Interviewer: The target is the PTS EIIA type-4 domain-containing protein from Aeromonas.

Target sequence: MEILLISHDGIASGAKKSAELILGPQENLHVIELTAVGGVGGFATKLIQYISSKITTSQNIIIISDLKNGSPYNTAVSYIINNDLADKVSLLTGMNLNMVLETIMLDGDSVTGIELNTVIGTAIDGISMMQPSDYNTAISTGDE

Starting minibinder: SRAFELAKRLTGILRKFGFGKGSAPLMASIKVYQMMVGLADPADVRRFVLDFARENRPPNISERDLREFERRLDAVLDDIAEYIREEAAQ

Folding the sequences together gives this model.
């Protein structure tokens, strides 16, 4: 199993750094970012080179993108669809650290829609607003 | 690494049998990984995992599935304990 993080400049590399701080170095975790210098063309070239090099040696490539319908996402969708790669390449979007960590923890021998739905569920569970009531204080409730 | 593969086995067992919702199995497995690699206190790793399993037991789990879960959980916990003992002997 190969994991590719794609994003606008900074998000994917930050997520890789944070994930490896928590879980140690991950040899199957790579990053390709859209930069102002490289532009969409430079991004697309790197993406194609990565997928082409990994598709011959891996049964599963999981791509996680930062922004649905952003240029990294759209470039990946176009390449996957135009080359009939959907059986080997999965594309997730809405990257957060929970999504990245759960993907790293998958068993690489068998990645199915069930495991990817679990990844999405973990990502969503990590998105909330702090509620003060979650942190109970020792104050009178009026029951006494 | 061996610690990472043990943490993945633990996550897989918890997920397969439905122990924990949302991010809870991931968070438990990360804690156990940290205990194995010296980023957290490794004392009572087995109790930590058994407490998690008790608090997150699926309400409708069959007796057959519960027994299989317990066998797999005990096996991975034995391997985790062995890893921690071996690292402490270094």
């Amino acid at each position: 199993m190969e994991i590719l993080l794609i994003s606008h400049d900074g998000i994917a590399s930050g997520a890789k750094k944070s994930a490896e701080l928590i879980l140690g170095p991950q040899e199957n975790l790579h990053v390709i970012e859209l930069t102002a210098v490289g532009g969409v063309g430079g991004f697309a070239t790197k993406l194609i080179q990565y997928i082409s090099s990994k598709i011959t040696t891996s049964q599963n490539i999981i791509i996680i993108s930062d922004l649905k319908n952003g240029s990294p996402y759209n470039t990946a969708v176009s390449y996957i669809i135009n080359n009939d790669l959907a059986d080997k390449v999965s594309l997730l979007t809405g990257m957060n650290l929970n999504m990245v960590l759960e993907t790293i923890m998958l068993d690489g021998d068998s990645v199915t829609g069930i495991e990817l739905n679990t990844v999405i569920g973990t990502a969503i569970d990590g998105i909330s607003m702090m509620q003060p009531s979650d942190y109970n204080t020792a104050i009178s409730t009026g029951d006494e | 690494s061996r610690a990472f593969e043990l943490a993945k086995r633990l996550t897989g067992i918890l997920r397969k049998f439905g122990f924990g919702k949302g991010s809870a199995p991931l968070m438990a497995s990360i804690k156990v990984y940290q205990m194995m690699v010296g980023l957290a206190d490794p004392a009572d790793v087995r109790r930590f995992v058994l407490d998690f399993a008790r608090e997150n037991r699926p309400p409708n789990i069959s007796e057959r599935d519960l027994r299989e879960f317990e066998r797999r959980l005990d096996a991975v916990l034995d391997d985790i304990a062995e890893y921690i003992r071996e690292e402490a002997a270094q």

Designer: All structures and outcomes here come from computation, not measurement.

Interviewer: In the binder's first helix, R15 forms a salt bridge with target E102, packs against T118 and hydrogen-bonds to T122. What does R15K do?

Designer: The predicted effect is neutral, so the baseline stays. Lysine keeps only the salt bridge, which suggests that charge matters more than the threonine contacts.

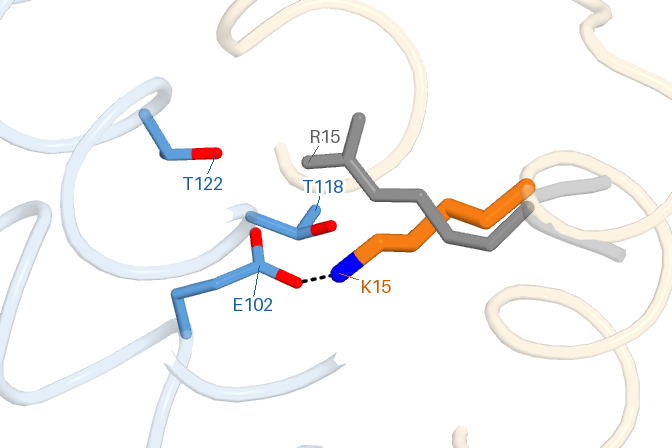
R15K beside target E102, T118 and T122, with the old side chain gray, the new one orange and target residues blue. Dashes in these pictures mark polar contacts in a single prediction; the description keeps to bonds found in a majority of the models.

Interviewer: What about L39G, at a binder loop residue with no stable target contact?

Designer: This mutant outperforms in silico and becomes the baseline. Glycine makes no stable contact either, and binder L26 loses its packing against target M105. The contacts don't explain the gain.

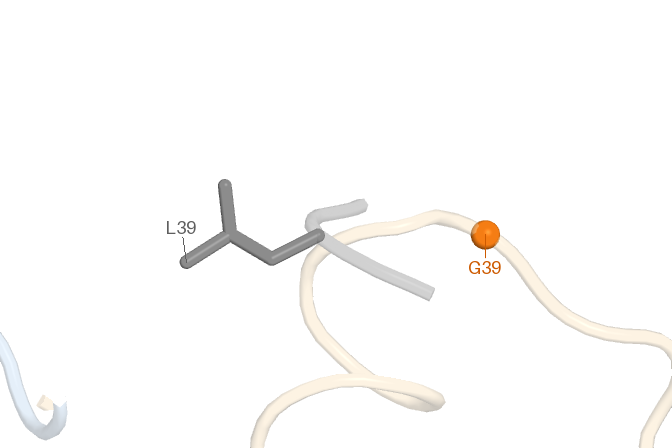
L39G, with the old binder overlaid on the new pose and no target residue near enough to draw.

Interviewer: Binder S23, in the second helix, rests against target D125 and hydrogen-bonds to it through backbone and side chain. How does S23L fare?

Designer: The modelled interface deteriorates sharply. Leucine lies against target N98 and T122, the D125 bonds disappear, and binder K8 loses its bond to the target's L106 backbone. A branched, greasy side chain may displace the binder from this polar patch.

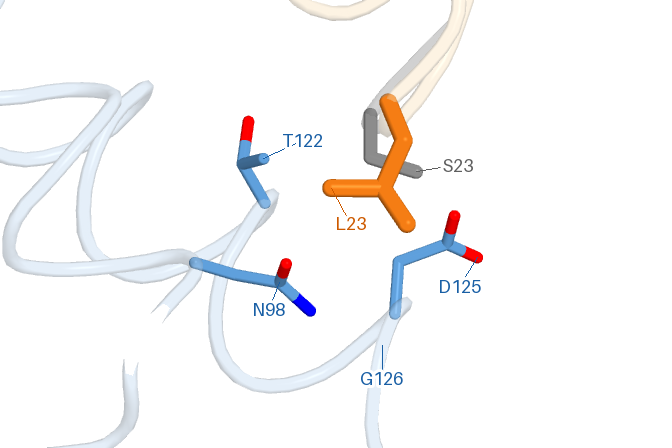
S23L with target N98, T122, D125 and G126.

Interviewer: Further along that helix, I30 touches target I22. What happens with I30L?

Designer: It is predicted to be harmless, but isn't adopted. Leucine contacts target L23 instead, so a similarly sized hydrophobic residue seems to serve equally well.

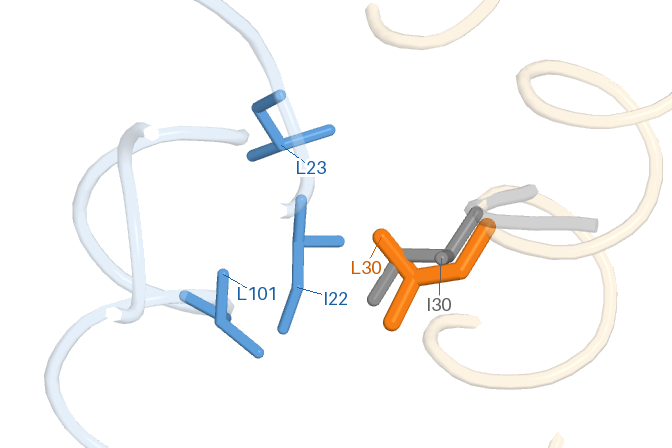
I30L with target I22, L23 and L101.

Interviewer: And I30F, putting a ring at that contact with target I22?

Designer: The predicted effect is strongly negative. No reliable binding pose emerges, perhaps because the rigid ring is too large for the space.

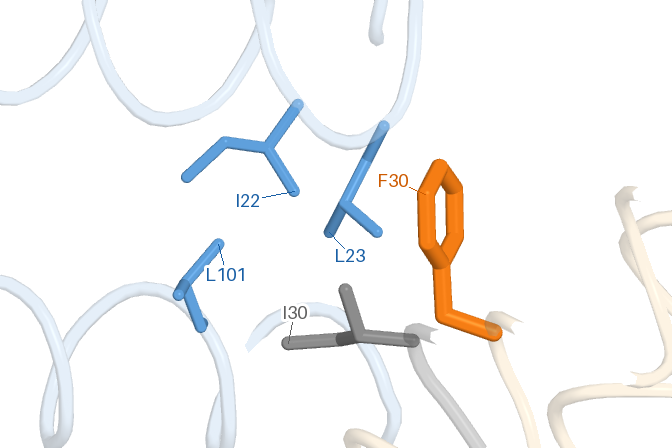
I30F with target I22, L23 and L101.

Interviewer: In the first helix, binder K8 lies against target M105 and hydrogen-bonds to the L106 backbone. What does K8Y bring?

Designer: It underperforms in silico. Tyrosine hydrogen-bonds to target E102 and packs against E102, M105 and L106, while binder I30 and R15 gain packing. However, binder T11 loses target M105, R15 loses T118, and S23 loses its backbone bond to D125. The ring apparently shifts the binder into a less favorable position.

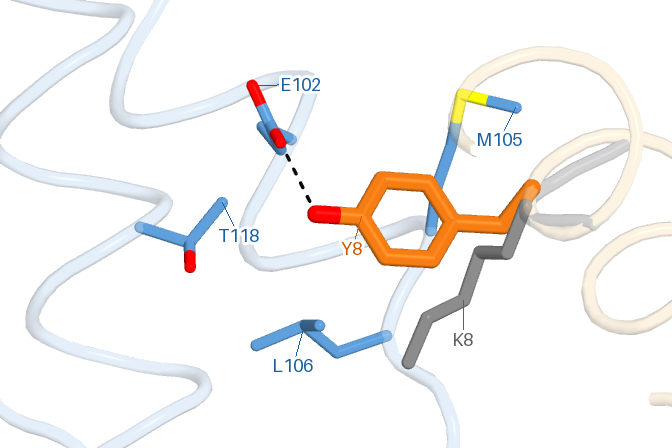
K8Y with target E102, M105, L106 and T118, the old binder overlaid on the new pose.

Interviewer: What if binder S23, bonded to target D125, undergoes S23Q?

Designer: The modelled interface is about as good, and serine stays. Glutamine keeps the backbone bond to D125 and hydrogen-bonds to target N98. Length alone therefore seems an unlikely explanation for leucine's result.

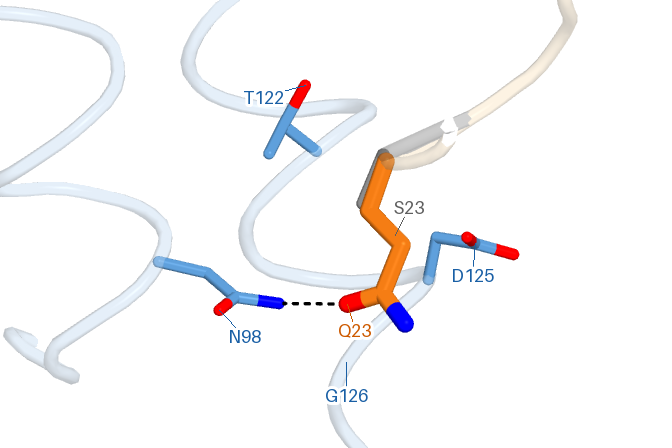
S23Q with target N98, T122, D125 and G126.

Interviewer: Binder L26, in the second helix, sits against target L101 and E102. How does L26Y do?

Designer: It is expected to reduce affinity greatly, and the complex has no dependable pose. Tyrosine probably cannot fit where leucine nestles against the target helix.

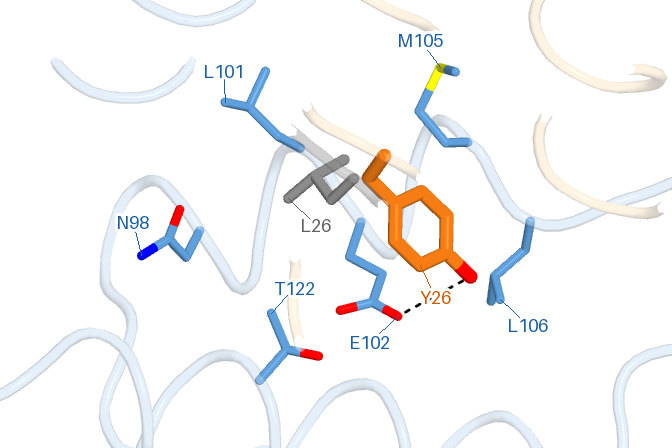
L26Y with target N98, L101, E102, M105, L106 and T122.

Interviewer: What about I30A, shrinking the binder residue that touches target I22?

Designer: That is predicted to be very harmful, again without a trustworthy pose. Alanine presumably leaves a gap. With leucine tolerated and phenylalanine not, this position appears to need a medium-sized aliphatic side chain.

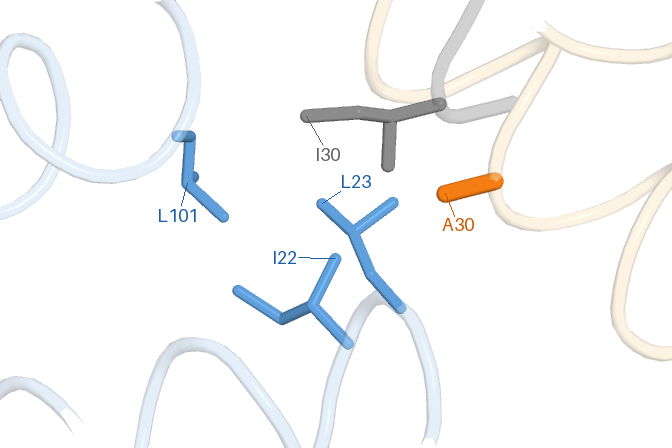
I30A with target I22, L23 and L101.

Interviewer: Binder G22, in the loop before the second helix, only grazes target T122 and D125. Does G22N change anything?

Designer: The predicted effect is negligible, so glycine remains. Asparagine settles against D125, suggesting there is room here but little to gain from that contact.

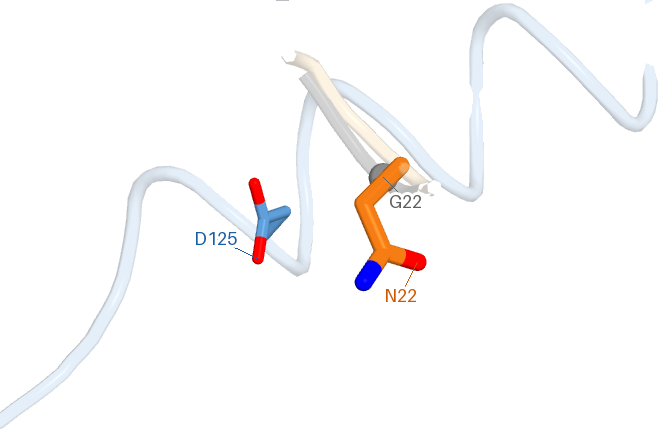
G22N with target D125.

Interviewer: Early in the first helix, binder F4 packs against target L23, Q26, I104 and M105. What comes of F4Q?

Designer: The modelled interface improves, and this becomes the baseline, carrying L39G/F4Q. Glutamine hydrogen-bonds to the backbone of target L23 and P25. Binder A7 now meets target M105, and K8 meets I104 while losing its L106 bond. Either the new bonds or removal of the ring could be responsible.

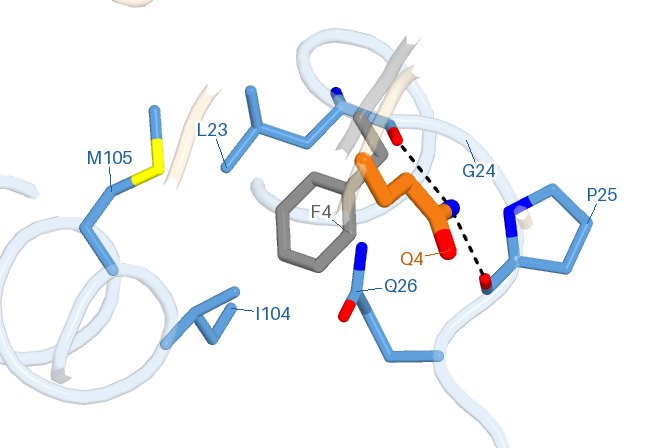
F4Q with target L23, G24, P25, Q26, I104 and M105.

Interviewer: In this baseline, binder L26 contacts target L101, E102 and M105. What does L26V do?

Designer: The mutant underperforms in silico. Valine keeps E102 and M105 but misses L101. Binder I30 picks up target L23, but A7 loses M105 and R15 loses both threonines. The shorter side chain likely fills the site less well, and valine also suits helices less.

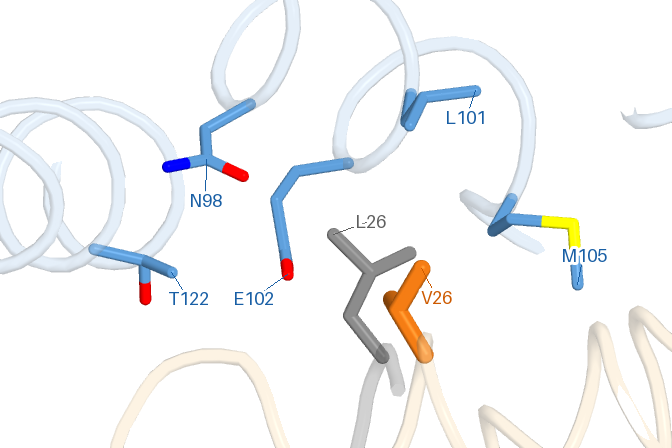
L26V with target N98, L101, E102, M105 and T122.

Interviewer: And S23A, removing the binder hydroxyl that bonds to target D125?

Designer: It is predicted to be harmless, leaving the baseline unchanged. Alanine packs against D125 and keeps the backbone bond. Serine, glutamine and alanine all retain that bond while leucine loses it, so it probably matters more than the hydroxyl.

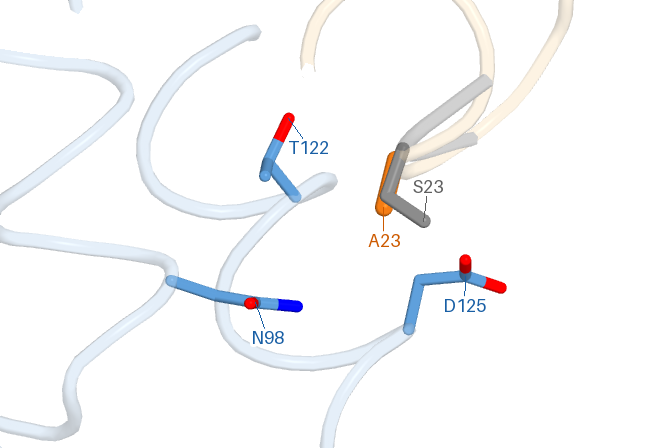
S23A with target N98, T122 and D125.

Interviewer: Binder Q4 bonds to the backbone of target L23 and P25. How does Q4L compare?

Designer: It performs about equally in silico, and glutamine is kept. Leucine only brushes target L23, Q26 and M105, and the packing gained by binder A7 and K8 disappears. Since those contacts and glutamine's bonds seem dispensable, the earlier gain may owe more to removing phenylalanine.

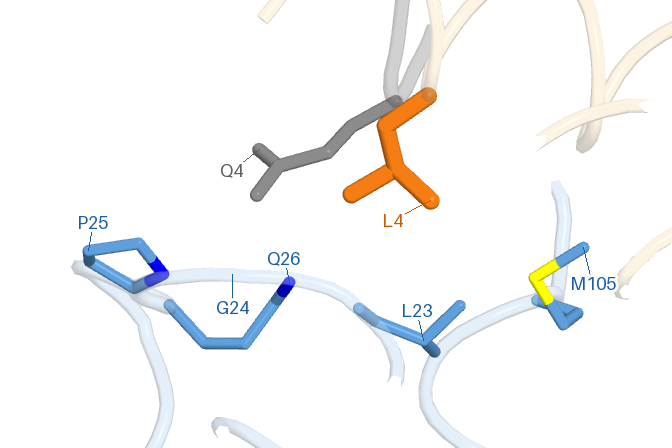
Q4L with target L23, G24, P25, Q26 and M105.

Interviewer: Binder S29, in the second helix, makes only glancing contact with target M105. What about S29L?

Designer: The predicted effect is strongly negative. Leucine finds no lasting target contact. Binder A7 loses target M105, K8 loses I104, and L26 trades E102 for N98. The extra bulk may disturb how the binder's helices sit, though the contacts leave the cause uncertain.

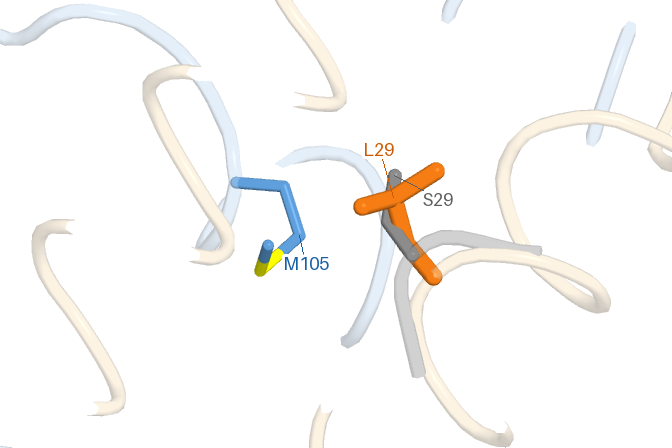
S29L with target M105.

Interviewer: What happens to binder L26, against target L101, E102 and M105, with L26A?

Designer: The modelled interface deteriorates severely. Alanine reaches only M105. Binder I30 gains target L23 and M105, but A7 and R15 lose the same contacts as with valine. Shortening costs progressively more and tyrosine fares badly too, so leucine's size and shape seem well matched.

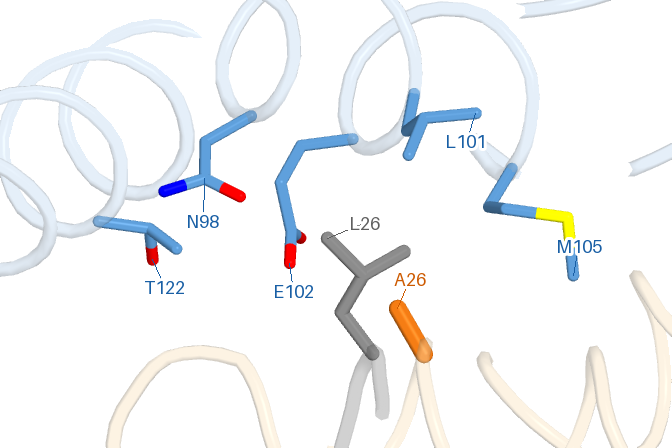
L26A with target N98, L101, E102, M105 and T122.

Interviewer: In the first helix, binder T11 rests on target M105. What is the effect of T11H?

Designer: It is expected to enhance affinity, and joins the baseline. Histidine keeps that packing and adds hydrogen bonds to target E102 and the M105 backbone, although binder A7 loses M105. Its polar ring plausibly reaches partners that threonine is too short for.

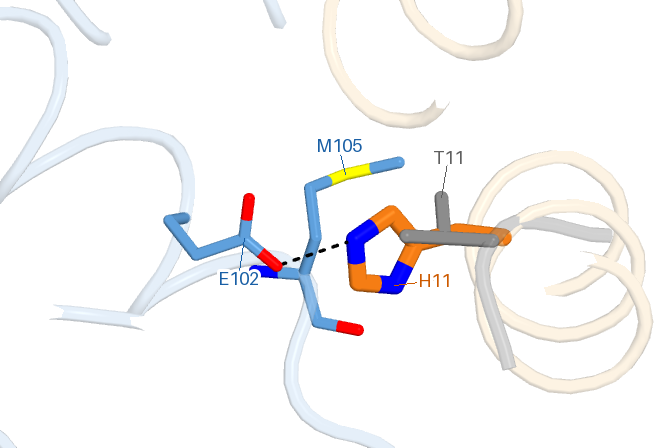
T11H with target E102 and M105.

Interviewer: Binder R15 still pairs with target E102 and contacts T118 and T122. What does R15E do?

Designer: It is predicted to be harmful and is not kept. Glutamate loses those interactions and puts a negative charge near E102. Given that lysine is tolerated, the likely cause is repulsion replacing attraction.

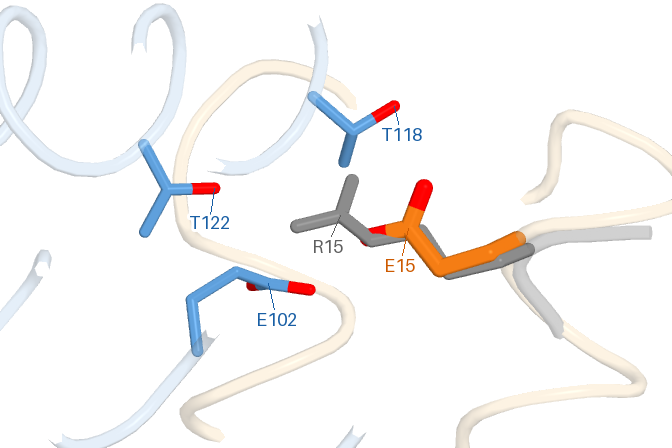
R15E with target E102, T118 and T122.

Interviewer: Which design comes out best overall?

Designer: F4Q/T11H/L39G, which far outperforms the start in silico and has a confidently predicted interface.

Its sequence is: SRAQELAKRLHGILRKFGFGKGSAPLMASIKVYQMMVGGADPADVRRFVLDFARENRPPNISERDLREFERRLDAVLDDIAEYIREEAAQ

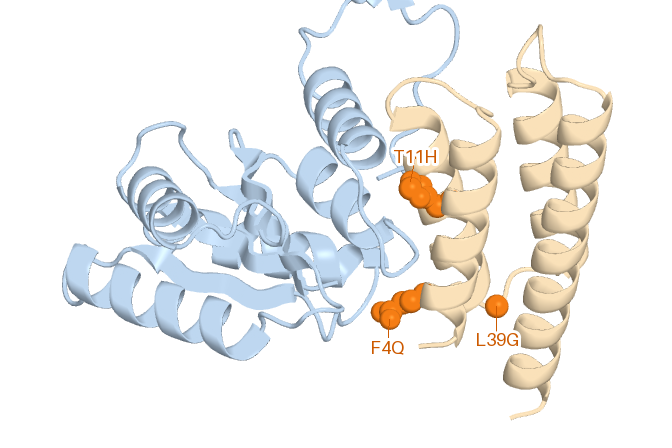
The final complex, with the target pale blue, the binder pale orange and side chains that differ from the start as orange spheres.

Interviewer: What does this target want from a binder?

Designer: The predictions favor closely fitted aliphatic residues on the binder's second helix: leucine at 26 against target L101, E102 and M105, and isoleucine or leucine at 30 against target I22 or L23. Binder Y33 also packs against target L23 and bonds to its backbone, though no mutation tests it.

On the first helix, they favor a positive charge at 15 and histidine at 11, both facing target E102, with lysine at 8 against I104 and M105, and glutamine or leucine at 4. Binder position 23 can be serine, alanine or glutamine, each keeping the backbone bond to target D125. Glycine at binder 39 is favored for unclear reasons.

In the binder, they disfavor the aromatic residues tried at 4, 8, 26 and 30, smaller side chains at 26 and 30, leucine at 23 or 29, and a negative charge at 15.